Mutating a helical minibinder against a Rieske domain protein

The target was a Rieske domain-containing protein from a Betaproteobacteria bacterium, and the binder was a 64-residue minibinder. All structures and binding outcomes described here were predicted by computer, and none was measured.

Target sequence: MARIDVTEAVQSLGAGESRALAAGGEEIALCRGDSGVFAVADLCTHAHARLTDGFVLGDLIECPLHQAQYRLDTGELVEGPECPALRTFPLIEQGGRWFVET

Starting design: NREIRRLRREIRRLMRRLMRLMEYLKTGRGSEKVRRRLREAIRRTIAAIRRNMRELAERLRREQ

Predicted structure:
């Protein structure tokens, strides 16, 4: 399991923003929600649209194609057509730096 | 009637979406570009609600 320093990307996120990054062979969306920062898969589980092209709404992320909404903390689908949960990645703050685990 | 049930479900979904979009816009968060996209999404959601409500009303008239 890889631990990748993503400090600059996390620090560049304003409230309600998301940023795509590739890390450890994964396409990841870094998101700043109401409760903090999160890392989830960038491709939605319904049609593989990029979630970073959608909205972060509170602690949900919305797919721009079919408006599926997923919890940032668990990846659980809250709204939209039935589809698998979104994969989440641990995002750990240590010593003033941020790491995503893939 | 399946179509009437489908339209009602879609209207409820759109109303929930509208509520979430408006709550976020009210926070004042995000860049002006993000807030502009939110206002556009709100307008489109309202239009979709109105379209679905018109279709629902039409189908309810036909069922009489």
């Amino acid at each position: 399991m890889a631990r990748i320093d993503v400090t600059e990307a996390v620090q560049s996120l304003g409230a309600g923003e998301s940023r795509a990054l590739a890390a450890g062979g994964e396409e990841i969306a870094l998101c700043r929600g109401d409760s903090g920062v999160f890392a989830v898969a960038d491709l939605c589980t319904h049609a593989h649209a990029r979630l970073t092209d959608g909205f972060v709404l509170g602690d949900l992320i919305e797919c721009p194609l079919h408006q599926a909404q997923y919890r940032l903390d668990t990846g659980e689908l809250v709204e939209g057509p039935e589809c698998p949960a979104l994969r989440t990645f641990p995002l750990i703050e240590q010593g003033g730096r941020w790491f995503v685990e893939t | 009637n399946r179509e009437i049930r489908r339209l009602r479900r879609e209207i409820r979904r759109l109303m929930r979406r509208l509520m979430r979009l408006m709550e976020y816009l009210k926070t004042g968060r995000g860049s002006e570009k993000v807030r502009r996209r939110l206002r556009e999404a709100i307008r489109r959601t309202i239009a979709a609600i109105r379209r679905n409500m018109r279709e629902l009303a039409e189908r309810l008239r036909r069922e009489q």

The starting design laid two helices against the target's strands. In the middle, binder residues L21, L38 and A41 gathered around target F55, with L21 also reaching target L57. The arginines of helix 1 faced a polar, acidic patch of the target: R13 and R17 hydrogen-bonded to Q67, R17 formed a salt bridge with E62, and R16 and R20 both paired with E79. R20 also touched target L60 and hydrogen-bonded to target Q69.

Further along, binder Y24 rested against target G16 and L57 and hydrogen-bonded to the G16 backbone. In the binder's loop, R29 lay against target A15 and paired with target D34. From helix 2, R37 leaned on target F55 and hydrogen-bonded to the backbone of target D53. Each mutant was made from and compared with the current lead, initially this design.

1. With R13F and L38F, predicted affinity stayed about the same. F13 gave up the hydrogen bond to target Q67 but lay against Q67, E79 and G80. F38 kept its contact with target F55 and extended to L57. Elsewhere, binder V34 met target E17, while Y24 lost its hydrogen bond and its L57 contact. Gains and losses may have cancelled, and neither mutation was kept.

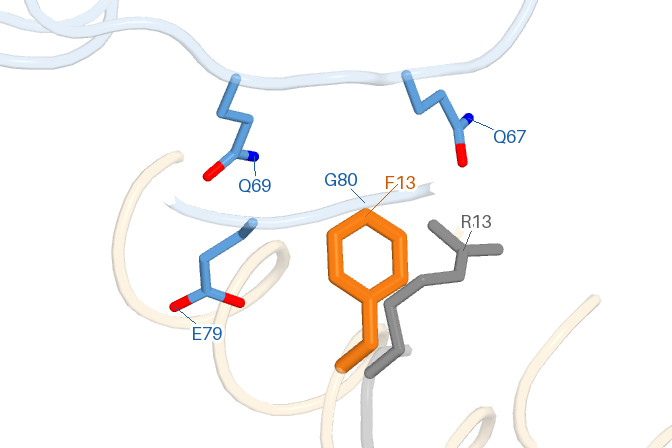
R13F is shown near target Q67, Q69, E79 and G80, with the old side chain gray, the new one orange and target residues blue. Each close-up shows one of several predicted models, with close polar atoms joined by dashes; the text follows the consensus of the predictions, so the two can differ.

2. R29Q and R37K made predicted binding far weaker. The mutant could not be placed reliably, so its contacts were unknown. Glutamine lacks the charge that paired with target D34, and lysine lacks the flat guanidinium group that may have suited the site by target D53 and F55. Either loss could have been responsible.

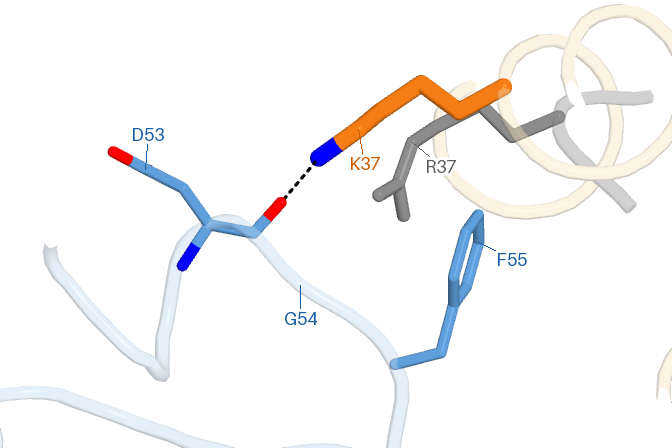
R37K is shown beside target D53, G54 and F55.

3. G30V left predicted affinity essentially unchanged. This loop glycine had only grazed target A15, and valine did little more, brushing A15 and G16. Binder R20 traded its contacts with target L60 and Q69 for a salt bridge to E62, Y24 gained contacts with target V56 and G58, and R16 lost its bridge to target E79. The rearrangement brought no clear advantage, and glycine stayed.

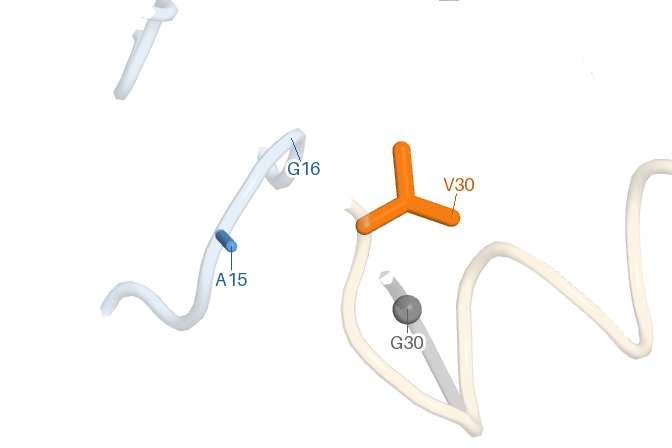
G30V is shown next to target A15 and G16.

4. The combination of R17K, Y24M and L38Y was strongly disfavored by the calculation. No dependable binding arrangement emerged. The mutations shortened the side chain that had engaged target E62 and Q67, removed the tyrosine that bonded to target G16, and added a hydroxyl near the hydrophobic target F55. Their effects could not be separated.

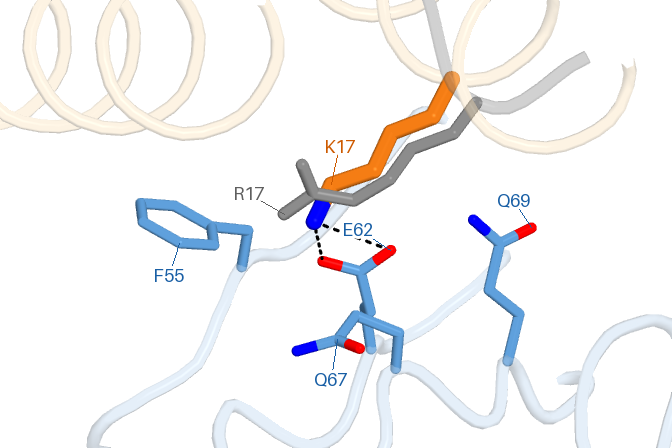
R17K is shown among target F55, E62, Q67 and Q69.

5. V34A made little difference to predicted binding. The valine, on helix 2, had only skimmed target F55, and the alanine sat against target G16. Binder S31 gained a backbone hydrogen bond with target A15, while the losses included the Y24 hydrogen bond and the contact between L21 and target F55. The valine seemed dispensable, but the current lead was retained.

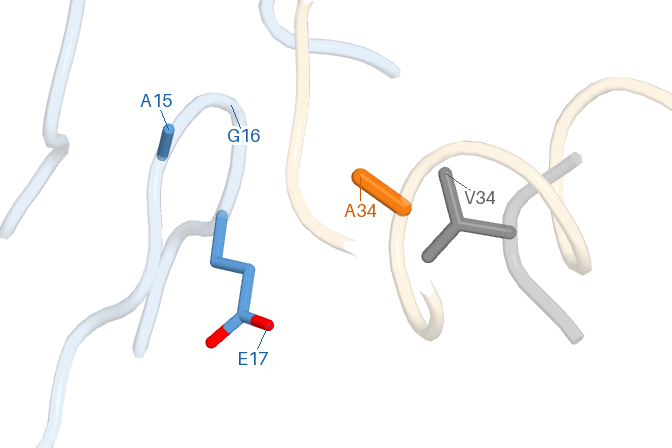
V34A is shown with target A15, G16 and E17.

6. With R37V, predicted affinity fell sharply. Arginine had both covered target F55 and hydrogen-bonded to the D53 backbone, whereas the mutant had no trustworthy placement. Valine is short, has no side-chain hydrogen bond donor and is less suited to a helix. This single mutation showed that position 37 mattered, probably for its reach and its polar tip.

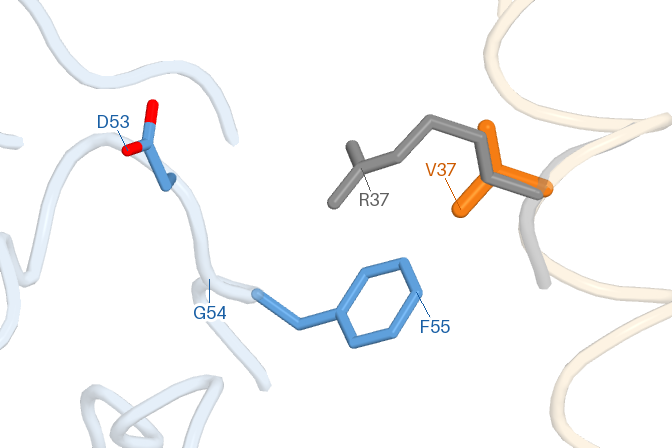
R37V is laid onto the earlier design's pose, beside target D53, G54 and F55.

7. R20S with R29M produced a large decrease in predicted affinity. The binder's position on the target became uncertain. Two salt-bridging side chains had gone at once, one facing target E79 and the other target D34. Serine also offers little nonpolar surface to put near target L60, so lost packing was as plausible a cause as lost charge.

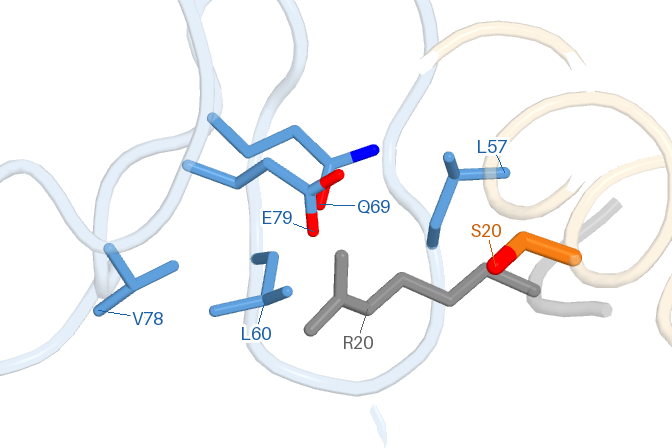
R20S is shown near target L57, L60, Q69, V78 and E79.

8. For R16L, R20T and L38V together, predicted binding was weaker. The modelled complex was too uncertain to read contacts from. Both arginines that had paired with target E79 were gone, and the side chain facing target F55 was shorter. Any of these changes might have contributed.

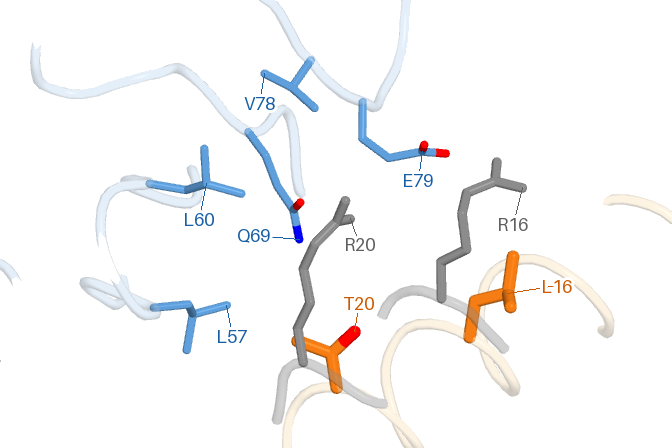
R20T and R16L are shown with target L57, L60, Q69, V78 and E79.

9. R17K and L38F lowered predicted affinity greatly. The calculation found no convincing fit. Because L38F had been tolerated in mutant 1, suspicion fell on R17K, although it was not tested alone. Lysine keeps the positive charge but may be less able than arginine to engage target E62 and Q67 together.

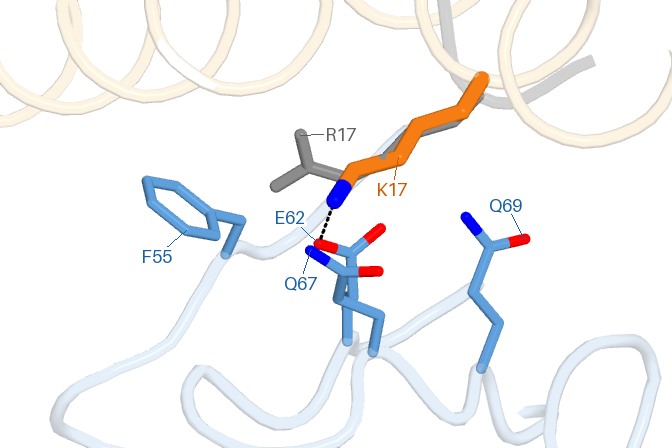
R17K is shown facing target F55, E62, Q67 and Q69.

10. L38M was neither favored nor disfavored by the calculation. Methionine stayed against target F55 and also reached L57, while binder L21 lost its own contact with L57. One hydrophobic contact appeared to have replaced another, and the current lead kept its leucine.

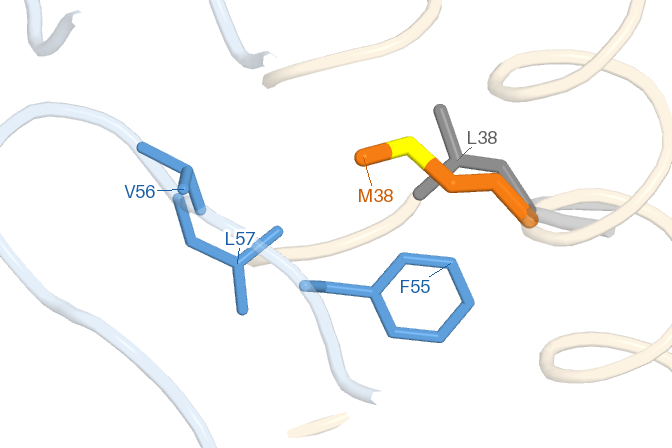
L38M is shown beside target F55, V56 and L57.

11. With R17Y, R20N and R37L, predicted binding was much weaker. No reliable interface was modelled. The three arginines had supplied salt bridges to target E62 and E79 and hydrogen bonds to Q67, Q69 and the D53 backbone. Given mutant 6, losing R37 might alone have explained much of the drop.

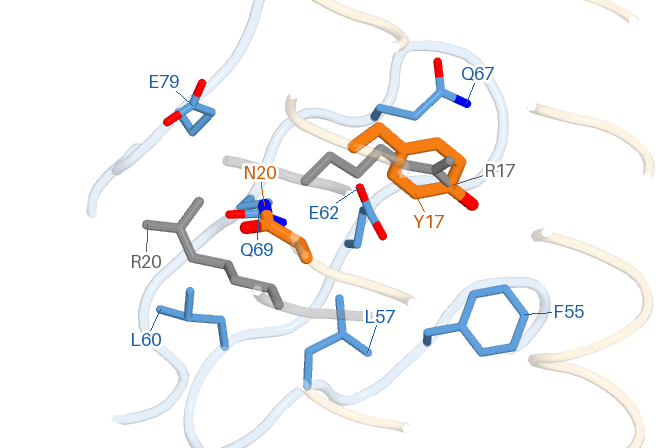
R17Y and R20N are shown near target F55, L57, L60, E62, Q67, Q69 and E79.

12. R17N paired with R37W caused a steep fall in predicted affinity. The binding geometry was again unresolved. Asparagine is neutral and was probably too short to span target E62 and Q67. Tryptophan could in principle lie against target F55, but its rigid ring would be unlikely to reproduce arginine's bond to the D53 backbone.

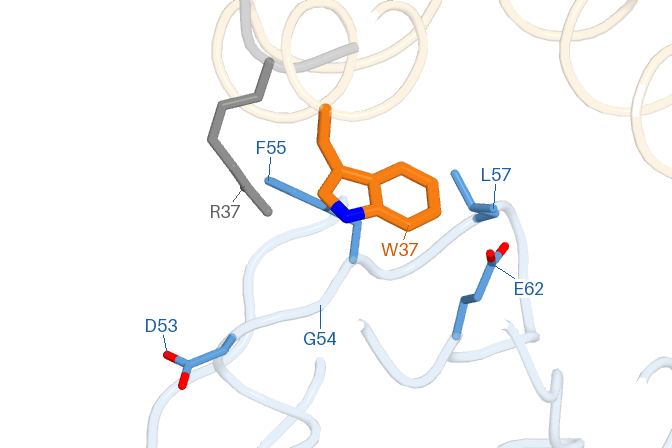
R37W is shown with target D53, G54, F55, L57 and E62.

13. R20A and Y24E decreased predicted affinity. The new contacts could not be established. Alanine removed most of the side chain that had reached target L60, Q69 and E79, and glutamate put a charge where a ring had covered target L57. Both also made the binder less positive opposite an acidic surface, which may have hurt. The starting design remained the current lead.

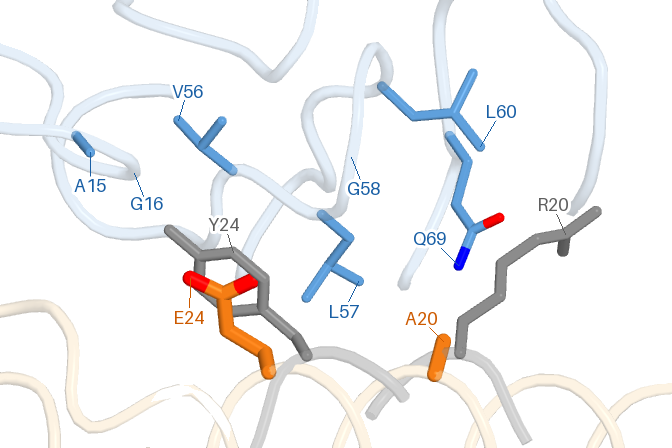
Y24E and R20A are shown near target G16, L57, G58, L60 and Q69.

14. With T27S, A47E and E55R, predicted affinity rose sharply. None of these binder positions, one on helix 1 and two on helix 2, made lasting contact with the target before or after. Elsewhere, R20 shifted from target L60 to L57 and added a salt bridge to E62, and S31 gained a backbone hydrogen bond with target A15. L21 lost contact with target F55, and Y24 lost its bond to target G16. These contacts did not explain so large a gain, which may have come indirectly from how the helices sat. All three mutations were carried forward.

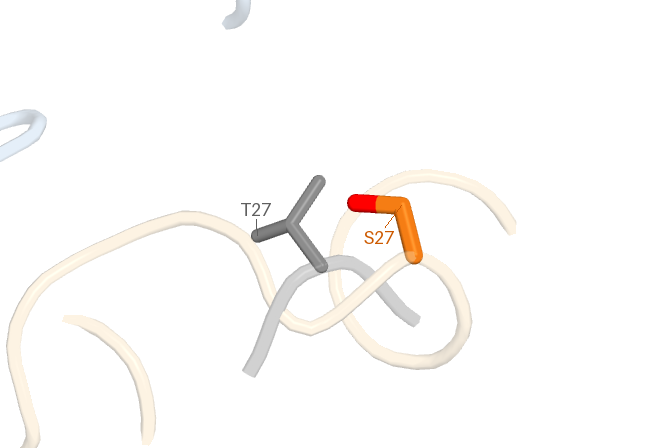
T27S is shown, with no target residue close enough to be drawn.

15. R20L and Y24Q made predicted binding stronger. L20 gave up arginine's salt bridges to target E62 and E79 and its bond to Q69, keeping only the L57 contact. Q24 still lay against target L57 and added a hydrogen bond to the G58 backbone. Binder R13 and R17 gained contacts with the polar patch, while S31 lost contacts with target A15 and E17. Position 20 evidently did not need a charge in this setting, and leucine may have supplied packing that the smaller replacements could not. The double mutant became the current lead.

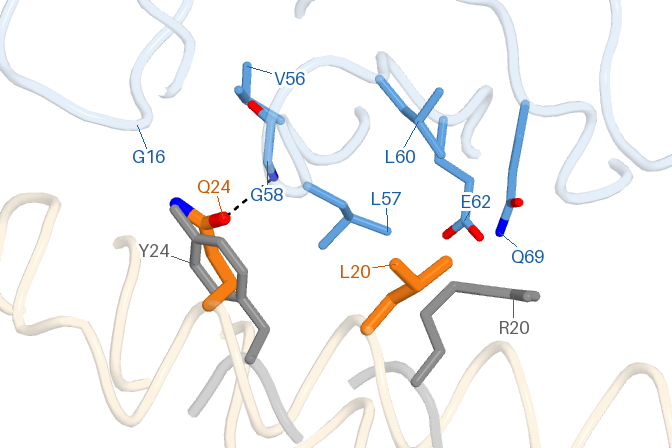
R20L and Y24Q are shown with target G16, V56, L57, G58, L60, E62 and Q69.

16. R29H with L38T was disfavored by the calculation. H29 still touched target A15 but lost the salt bridge to D34, as expected of a mostly neutral side chain. The smaller, more polar T38 hardly reached target F55. Binder L21 also lost contact with target L57, and Q24 lost its bond to target G58. Either mutation could have done the damage, and neither was kept.

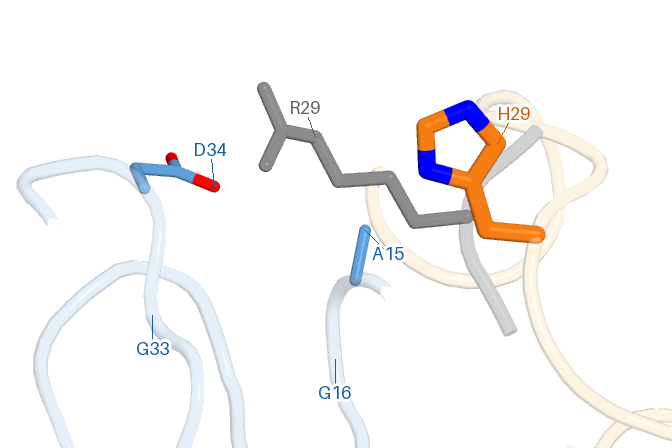
R29H is shown near target A15, G16, G33 and D34.

17. With L20I and L38V, predicted affinity fell. I20 still touched target L57 and V38 still touched target F55, so the direct contacts offered no explanation. In the binder's loop, however, G30 and S31 lost backbone hydrogen bonds to target A15 and E17. Both new residues branch close to the backbone and suit helices less well than leucine, which may have shifted the fit. The leucines stayed.

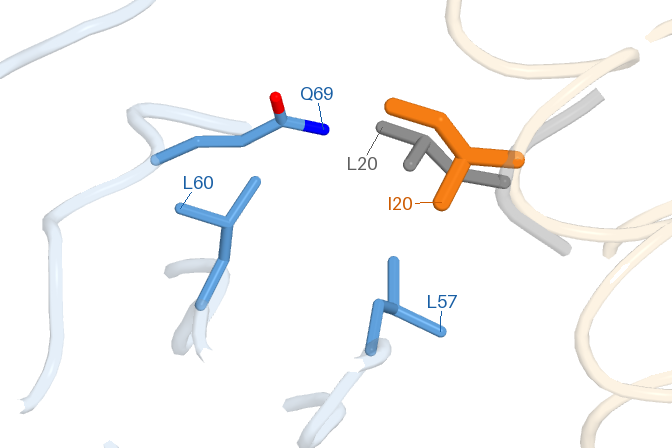
L20I is shown beside target L57, L60 and Q69.

18. R29K increased predicted affinity. Like arginine, lysine lay against target A15 and formed a salt bridge with D34, so the contacts did not reveal why it was preferred. It was the only replacement tried here that kept a full positive charge, consistent with a role for that bridge. The mutation was kept.

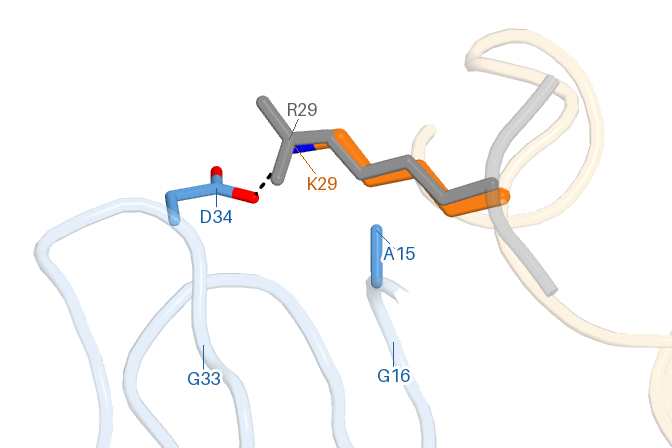
R29K is shown near target A15, G16, G33 and D34.

The best design was mutant 18, which carried R20L, Y24Q, T27S, R29K, A47E and E55R. Its predicted binding was far stronger than that of the starting design, and its interface was modelled with confidence.

Final design: NREIRRLRREIRRLMRRLMLLMEQLKSGKGSEKVRRRLREAIRRTIEAIRRNMRRLAERLRREQ

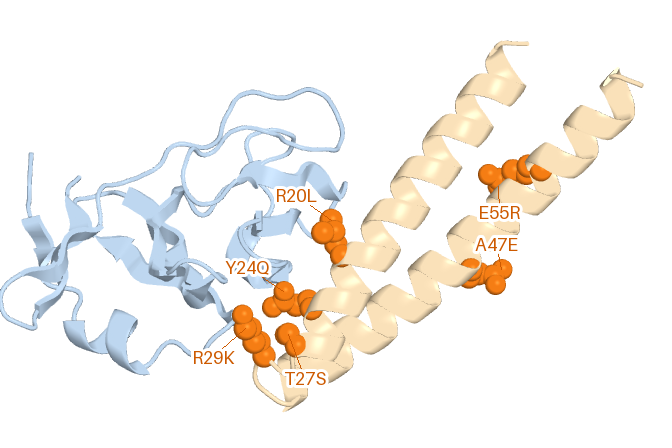
The whole final complex is shown with the target pale blue, the binder pale orange and the side chains that differ from the start as orange spheres.

Against this target, the predictions favored a hydrophobic center flanked by positive side chains. Binder L21, L38 and A41 covered target F55, with L21 also meeting L57. Arginine was preferred at position 37, where it finally lay against F55 and bonded to the target backbone at D53 and G54. On helix 1, R13, R16 and R17 engaged target E62, Q67, Q69 and E79. Every mutant lacking R17 or R37 was strongly disfavored, even with lysine in its place, although only R37 was changed alone. At position 29 the calculation favored a positive charge facing target D34, and lysine over arginine, while the neighboring loop backbone bonded to target A15 and E17.

Near target L57 and G58, the predictions favored leucine at binder position 20 together with glutamine at 24. Position 38 tolerated the larger nonpolar residues leucine, methionine and phenylalanine. Small or beta-branched residues at 20, valine, threonine or tyrosine at 38, and neutral residues at 29 appeared only in disfavored mutants, always alongside other changes, so they were tentatively the ones to avoid. Positions away from the interface also deserved attention, since the largest predicted gain came from three mutations that made no steady contact with the target.